# An antibody Fv against transmembrane protein 14C

Let's begin with the starting design, an antibody Fv that sits across helices and loops of its target, transmembrane protein 14C. Every structure and every outcome we discuss is computed rather than measured.

Here is the target: MGLHHLAASSAAVLLAGGTAAYLKANSLPSLVGSAGLASTFMASTYFFTQTDHIGGASLMATLGGVATAAVGYRRYMVAAKPTVPVTLIVMGVLNTAYYGYQTLQFKDNM

And here is the starting Fv: VH: QVQLVQSGAEVKKPGASVKVSCKAFGYTFDYDVIHWVRQAPGQGLEWVGWILPGDGGTRYAQKFQGRVTMTRDTSISTAYMELSRLRSDDTAVYYCARNADDYVFYLDSWGQGTMVTVSS VL: DIQMTQSPSSVSASVGDRVTIACQASQYIGDDLNWYQQRPGKAPQLLIYAADNLESGVPSRFSGSGSGTDFTLTINSLQPEDFATYYCQQSFGPPFTFGGGTKLEIK

Predicted starting complex, target first:
Amino acid sequence: MGLHHLAASSAAVLLAGGTAAYLKANSLPSLVGSAGLASTFMASTYFFTQTDHIGGASLMATLGGVATAAVGYRRYMVAAKPTVPVTLIVMGVLNTAYYGYQTLQFKDNM
Amino acid sequence: QVQLVQSGAEVKKPGASVKVSCKAFGYTFDYDVIHWVRQAPGQGLEWVGWILPGDGGTRYAQKFQGRVTMTRDTSISTAYMELSRLRSDDTAVYYCARNADDYVFYLDSWGQGTMVTVSS
Amino acid sequence: DIQMTQSPSSVSASVGDRVTIACQASQYIGDDLNWYQQRPGKAPQLLIYAADNLESGVPSRFSGSGSGTDFTLTINSLQPEDFATYYCQQSFGPPFTFGGGTKLEIK
């Protein structure tokens, strides 16, 4: 499994979810918010696949993971529906843990 | 077209209970949260609580905890709010309203309101 | 509970005027602020959500701004149908409290 696969998958899920929310409710903030989070993972995927800055790409996905988990936690505290918040928390934690470890392994290749 | 239609006005005595209904049209009832908001005559708006019809999960403002019960019947797309041990200061228009957005909270569709008058 | 303070409580204005209504939260609420319009005898209607997002079908003369604790609803070039009461509501956490309202009257 390539280093970029989790980040790329996370971006795809965020874009699909934000698009679905927009189509259902015409909520532009839902689409913009999801796209914002997804952009960090897309940028990380770009640097993993197109550059040698593996540590930097890993750090970028780590920060995206933290932001995604924070958004998820915040939504969990106020939402009646747990599905989206829990998905964001789990996704954020997985990206933070996986790419946080990789950032330490590649700290000299930023 | 999303529409919420509420039951008619009620007059109750102190100590009684009232049950207000809210029937939903034009969307999938199970998936969108129904909020209840009240407005005493000449006053502002006050949040009472929510229900998610899909699982029946509820949350109530602390002020109403122990006196309010929110339920639903998904087979007829109808939400209910029951307020017990009524007092004169419960006299208000009670609104149901929908939040359809899973990411951002706002109340985009409102029922017409149900006047509940509590008087001896 | 998060308290929402609206000012002014009422304002008199003429058709064509620009009106600004303020809303202040007792704590940080990010962008989690909605604005509603209530015409006499009617249910509230959503105008603006998430501080500055205009609801579908709402005229562009309405705008929202602010973040954190201080928020503003601005109505450019008032129309006769805009004379109503306006409420802010925080959506940061339950209970989802409303401001006290601002009544906009014809001068």

Numbering runs sequentially along each chain. Binder residues carry a VH or VL label, and unlabelled residues are the target's.

The Fv spans two stretches of the target. On one, VH D101 hydrogen-bonds to S27, while VL Y49, VL A50 and VL N53 gather around P29. On the other, VL P94 rests on V78, VH W50 covers A79 and A80, and VH V33 also meets A80. VH Y103 reaches both stretches. Notice the charges, too: VH D32 and VH D102 form salt bridges with K24 and K81, and VL D32 pairs with R74.

Each trial makes a mutation in the best design so far, which we call the incumbent.

## Trial 1: VL E55Q

The VL E55Q change seems to do nothing for predicted binding. Neither the glutamate nor the glutamine holds a contact with the target from this CDR-L2 position, so the charge we remove has no evident partner there. We keep the starting design.

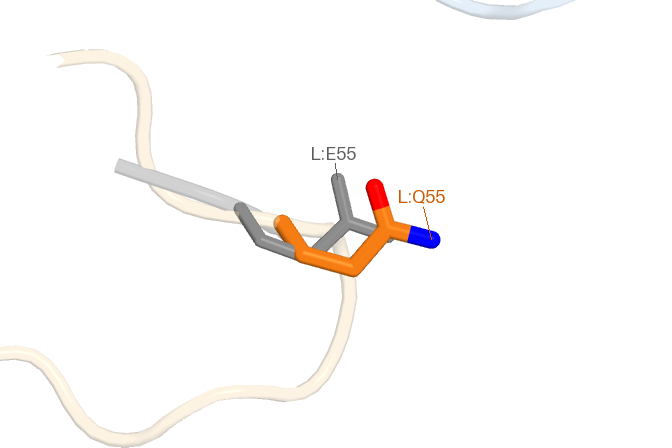
VL E55Q, with the old side chain gray and the new one orange; target residues, blue in these close-ups, are too distant to appear here. Throughout, dashed lines are the polar contacts of just the one model drawn; the text counts only contacts that most of the models share.

## Trial 2: VH D102T

The predicted effect of VH D102T on binding is detrimental. In CDR-H3, the aspartate pairs with K24 and K81, and neutral threonine cannot make such salt bridges. That is a plausible cause, but the variant's placement is too uncertain to tell us what threonine does instead. The aspartate stays.

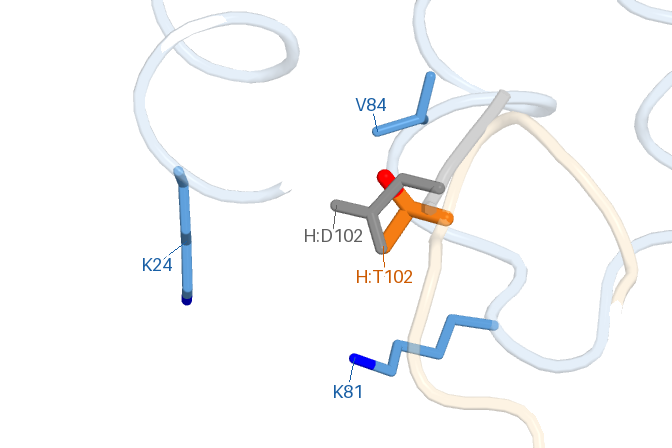
VH D102T with target residues K24, K81 and V84.

## Trial 3: VL P94L

Modelled affinity for the target after VL P94L is improved. Leucine, like proline, lies against V78, and its CDR-L3 neighbour VL F96 now joins in, although VH D32 loses its salt bridge to K81. Fuller nonpolar cover for the valine may outweigh that loss. This variant becomes the incumbent.

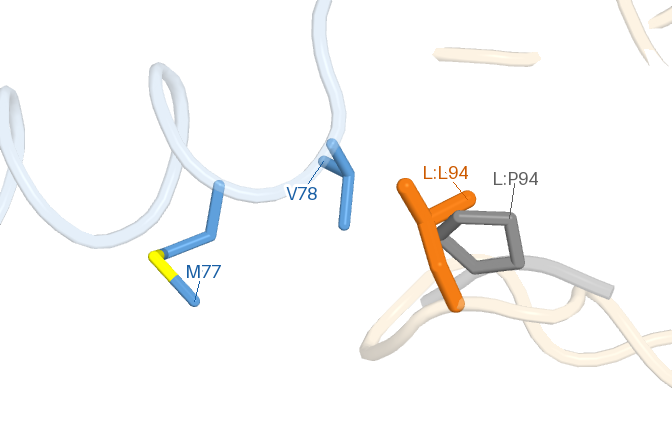
VL P94L beside target residues M77 and V78.

## Trial 4: VL S91L

Against the incumbent, VL S91L is predicted to bind more weakly. The small CDR-L3 serine grazes V78, whereas leucine finds no lasting contact. Across in the other chain, VH L52 picks up A80 and VH F105 picks up V78, while VH V33 loses A80. The extra bulk may be displacing its neighbours, and we leave it behind.

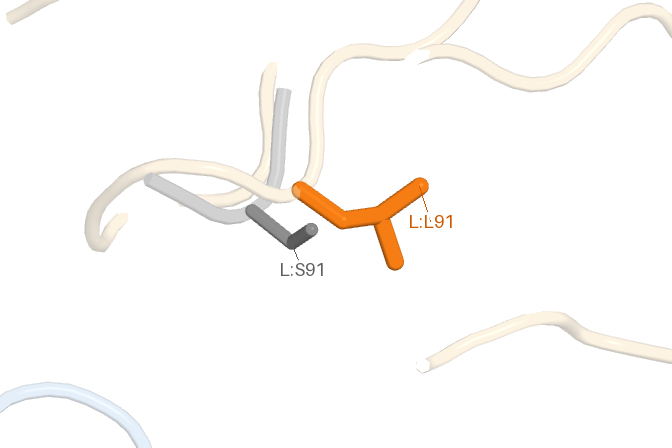
VL S91L, with no target residue near enough to draw.

## Trial 5: VH L52N

As a result of VH L52N, the design gains predicted affinity. The CDR-H2 leucine leans on K81, while asparagine only brushes A80 and K81, and VH V33 now settles against that lysine. VL Y49 loses a hydrogen bond to the N26 backbone. Perhaps a polar residue is a better neighbour for this charged loop, though the contacts don't settle it. We carry VL P94L + VH L52N forward.

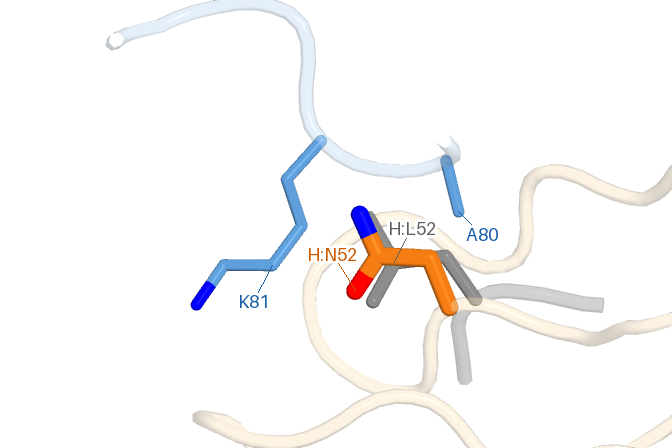
VH L52N next to target residues A80 and K81.

## Trial 6: VH Y106L

The VH Y106L change seems to hurt computed binding. This CDR-H3 tyrosine only skims A25 and S27, and leucine loses even that. So light a contact hardly explains the result; the ring may also support the shape of its own loop. We keep the tyrosine.

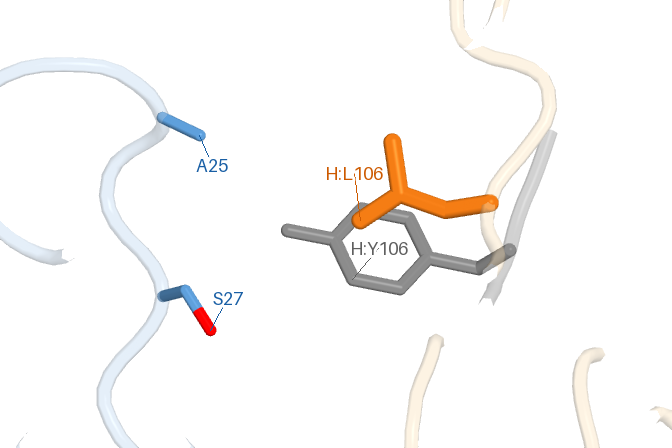
VH Y106L with target residues A25 and S27.

## Trial 7: VL P95T

The effect of VL P95T on predicted binding is severely detrimental. The proline has no stable contact with the target, and the threonine variant cannot be placed reliably, so contacts give us no explanation. Proline restricts the backbone, and here it may hold CDR-L3 in the shape its neighbours need. The incumbent stands.

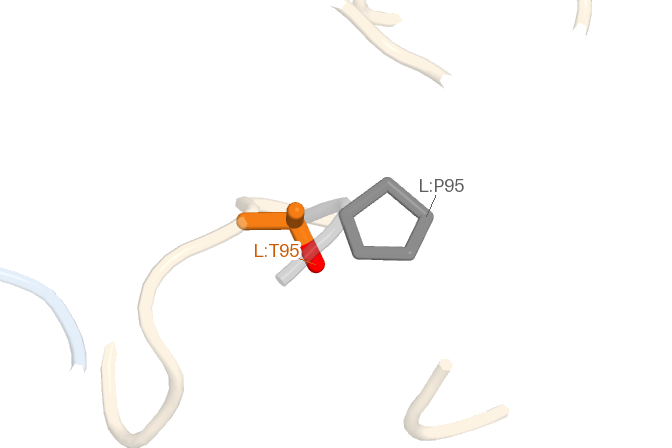
VL P95T laid onto the earlier design's pose, with no target residue close enough to show.

## Trial 8: VL S91I

Expected affinity after VL S91I is reduced. Isoleucine grazes V78 much as serine does. VH N52, VH Y106 and VL Y49 gain hydrogen bonds to the target's backbone, while VH D101 loses its bond to S30. Since leucine also fares worse here, we can infer that this position prefers something small or polar. Serine stays.

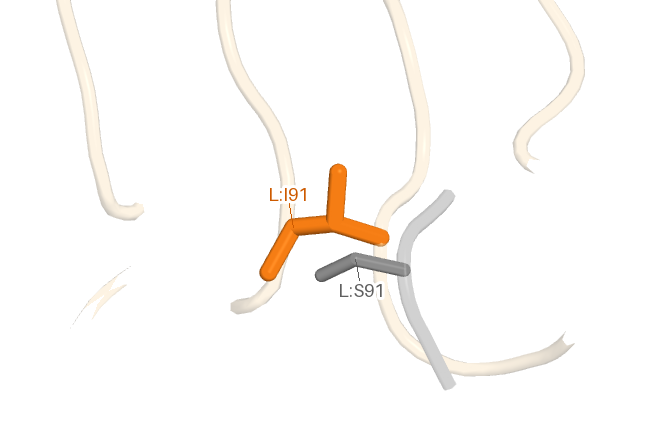
VL S91I, with no target residue within drawing range.

## Trial 9: VH Y103R

Compared with the incumbent, VH Y103R is far weaker in predicted binding. The CDR-H3 tyrosine nestles against A21, S30 and V84, and its backbone hydrogen-bonds to R75. Arginine keeps A21 and bonds to the G17 backbone, but gives up the rest.

The losses spread: VH D101 lets go of S30, VH D102 of K24, and VL Y49 of P29. A flexible cation is probably a poor substitute for an aromatic ring in a largely nonpolar niche flanked by positive charges. We discard it.

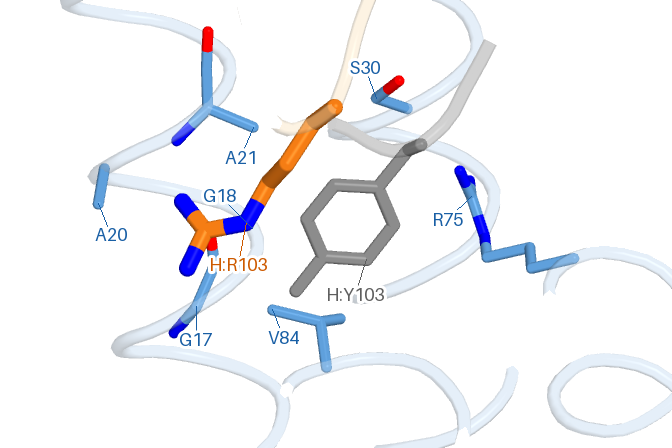
VH Y103R among target residues including G17, A21, S30, R75 and V84.

## Trial 10: VL N53Q

With VL N53Q, predicted affinity is neither gained nor lost to any clear degree. Both amides rest on P29 from CDR-L2. VH D102 adds contact with K81, and VH Y106 and VL Y49 bond to the backbone at A25 and N26, respectively. Notice that added contacts need not mean a better design. The incumbent remains.

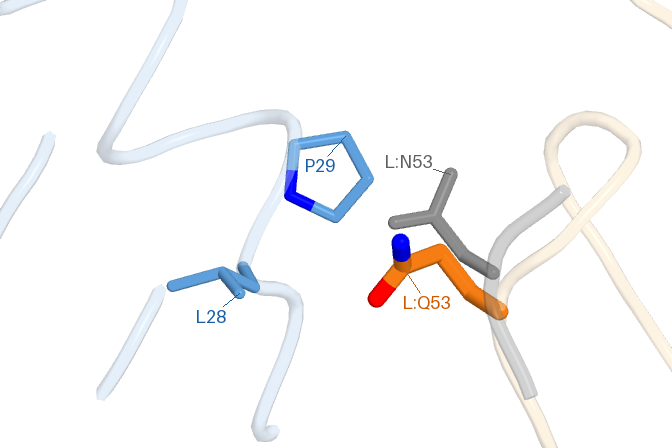
VL N53Q beside target residues L28 and P29.

## Trial 11: VH W50L

The VH W50L change appears to hurt modelled binding. In the incumbent, this CDR-H2 tryptophan stretches over V78, A79 and A80, while leucine reaches only A80. VH F105 takes up contact with V78 and A79, but apparently cannot make up for the broad, flat ring. We hold on to tryptophan.

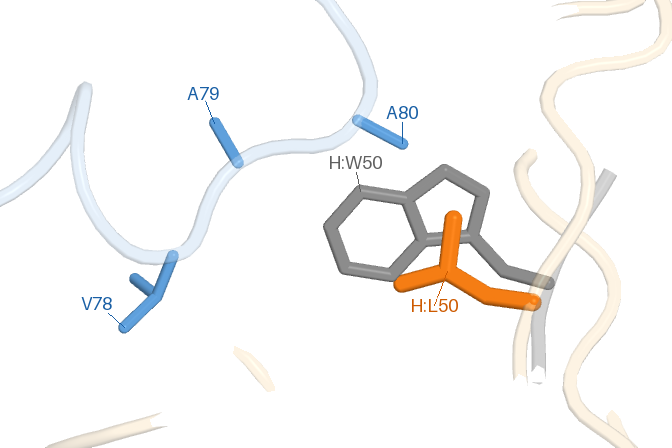
VH W50L with target residues V78, A79 and A80.

## Trial 12: VH V33L

The computed effect of VH V33L on binding is strongly detrimental. Valine sits against A80 and K81 from CDR-H1. Leucine is just a carbon larger and branches further out, which suggests a snug fit that depends on shape. That remains a guess, because the variant has no dependable pose. Valine stays.

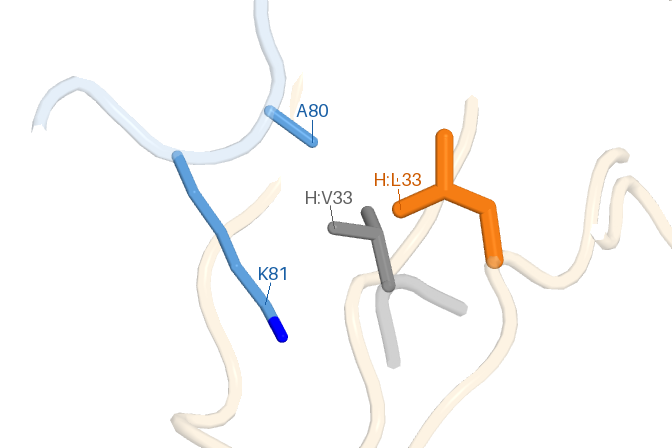
VH V33L alongside target residues A80 and K81.

## Trial 13: VL Y49F

Predicted affinity after VL Y49F is essentially unchanged. Without its hydroxyl, this framework ring still lies on P29 and also meets S27. Meanwhile VH D102 gains packing against K81 and loses its salt bridge to K24. The hydroxyl looks dispensable in this design, but with no clear gain we keep the incumbent.

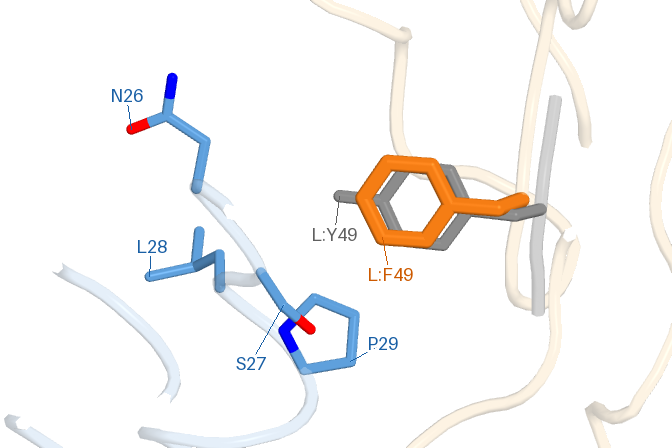
VL Y49F with target residues N26, S27, L28 and P29.

## Trial 14: VL F96V

Next to the incumbent, VL F96V is expected to bind more weakly. Phenylalanine reaches V78 from CDR-L3, and the shorter valine does not. VH W50 also loses V78 and A79, although VL L94 picks up contact with V78 and VL Y49 bonds to the N26 backbone. The ring may help organize the nonpolar surface where the chains meet, and we retain it.

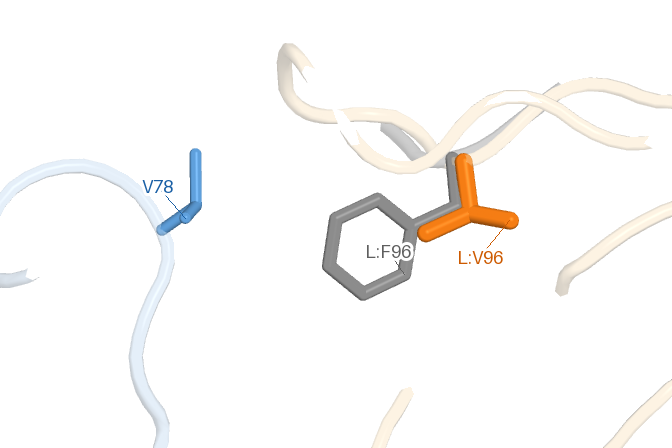
VL F96V near target residue V78.

## Trial 15: VH Y31N

As a result of VH Y31N, computed affinity shows no real gain or loss. This CDR-H1 residue hydrogen-bonds to K81 through its backbone, and asparagine does the same, which probably explains why so different a side chain is tolerated. The mutation is not carried forward.

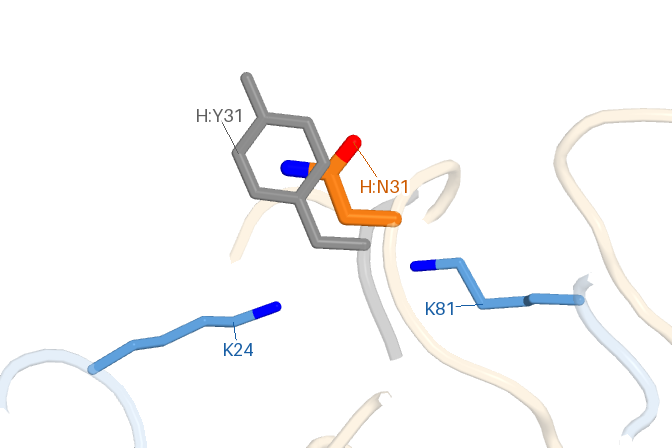
VH Y31N with target residues K24 and K81.

## Trial 16: VL F92P

The VL F92P change seems to hurt predicted binding badly. In CDR-L3, phenylalanine lies against R74 and hydrogen-bonds to it through the backbone. Proline gives up that hold and merely brushes V78. VH W50 loses V78, while VL L94 gains it and VH N52 bonds to the A80 backbone. Proline lacks both an aromatic ring and a backbone NH, and it may also bend the loop; we cannot separate these effects. The incumbent stands.

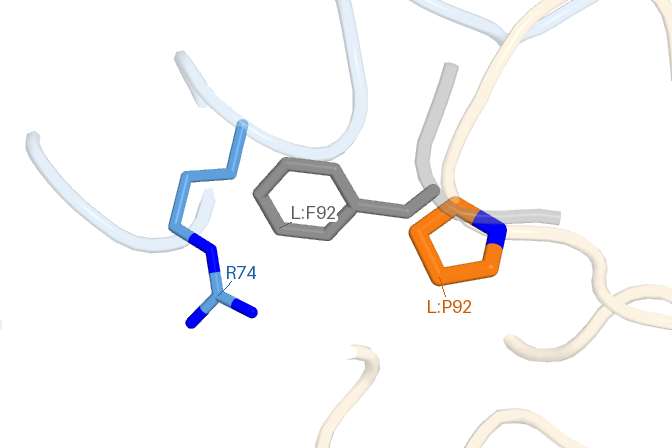
VL F92P beside target residue R74.

## Trial 17: VH D102S

The modelled effect of VH D102S on binding is unfavorable. Serine hydrogen-bonds to K81 and touches V84, and VH N52 gains a bond to the A80 backbone, but the aspartate's salt bridges to K24 and K81 are gone. With threonine also falling short, the likely lesson is that a hydroxyl cannot replace the charge. We keep aspartate.

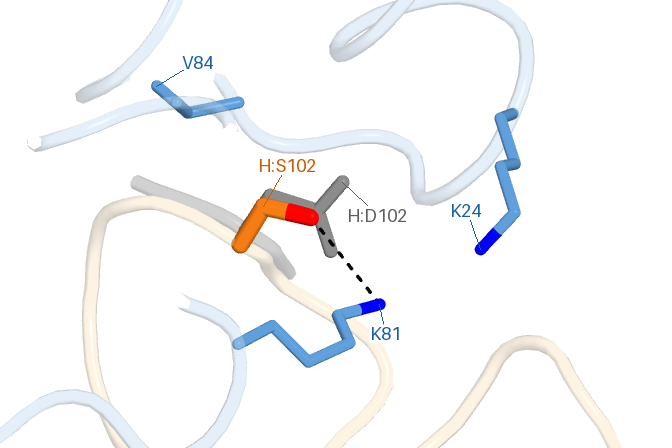
VH D102S with target residues K24, K81 and V84.

## Trial 18: VH F105D

Predicted affinity after VH F105D is improved. The CDR-H3 phenylalanine has no consistent partner on the target, whereas aspartate forms a salt bridge with R75. VH D102 adds a backbone hydrogen bond to R75 and packing against K81, and VL Y49 bonds to the N26 backbone. VH W50 and VL F96 both lose V78, but pairing the arginine plausibly outweighs that. This becomes the incumbent.

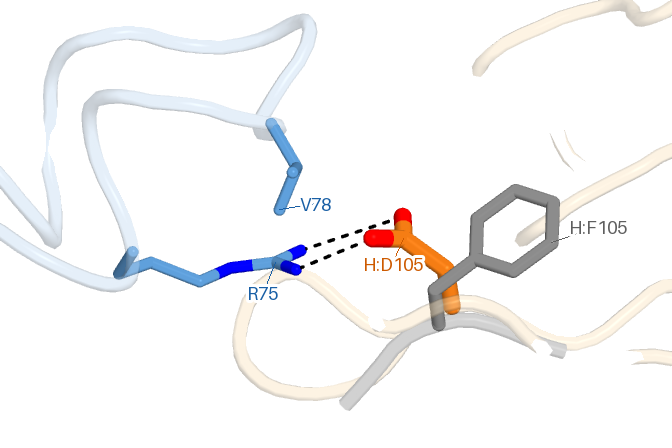
VH F105D with target residues R75 and V78.

## VL P94L + VH L52N + VH F105D

Our best design overall combines VL P94L + VH L52N + VH F105D. It is predicted to bind far better than the starting Fv, with moderate confidence in the modelled interface.

Here is its sequence: VH: QVQLVQSGAEVKKPGASVKVSCKAFGYTFDYDVIHWVRQAPGQGLEWVGWINPGDGGTRYAQKFQGRVTMTRDTSISTAYMELSRLRSDDTAVYYCARNADDYVDYLDSWGQGTMVTVSS VL: DIQMTQSPSSVSASVGDRVTIACQASQYIGDDLNWYQQRPGKAPQLLIYAADNLESGVPSRFSGSGSGTDFTLTINSLQPEDFATYYCQQSFGLPFTFGGGTKLEIK

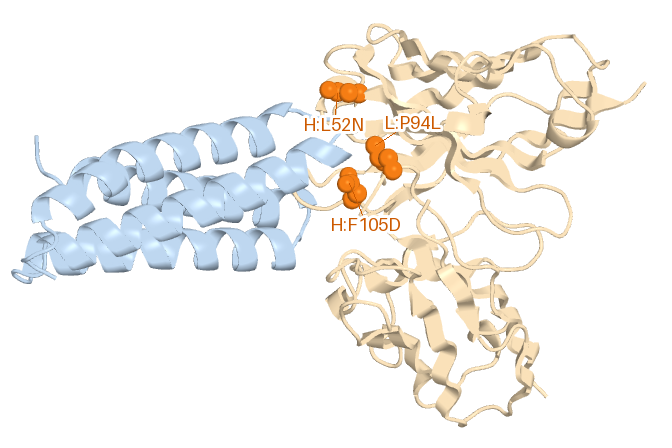
The whole final complex, with the target pale blue, the binder pale orange and the side chains of VL P94L + VH L52N + VH F105D as orange spheres.

## What this target wants from a binder

First, the predictions favor acidic side chains facing the target's basic ones: aspartate at VH 102 for K81 and nearby K24, and aspartate at VH 105 for R75. Between them, they favor tyrosine at VH 103, against A21, S30 and V84.

Second, they favor well-fitted nonpolar cover from V78 to A80, with leucine at VL 94, broad tryptophan at VH 50 and compact valine at VH 33, and polar asparagine at VH 52 along the edge. Phenylalanine suits VL 92, against R74. The rings of VL F96, VL P95 and VH Y106 appear worth keeping even where they have little direct contact. There is more latitude at VH 31, which works through its backbone, and around P29, where VL 49 and VL 53 accept conservative mutations.

Finally, the predictions argue against neutralizing VH 102, putting arginine at VH 103, enlarging VH 33 or VL 91, and adding proline at VL 92 or removing it at VL 95. The designs they prefer match the target's charges and cover its nonpolar patch, while keeping the residues that seem to hold the binder's loops in shape.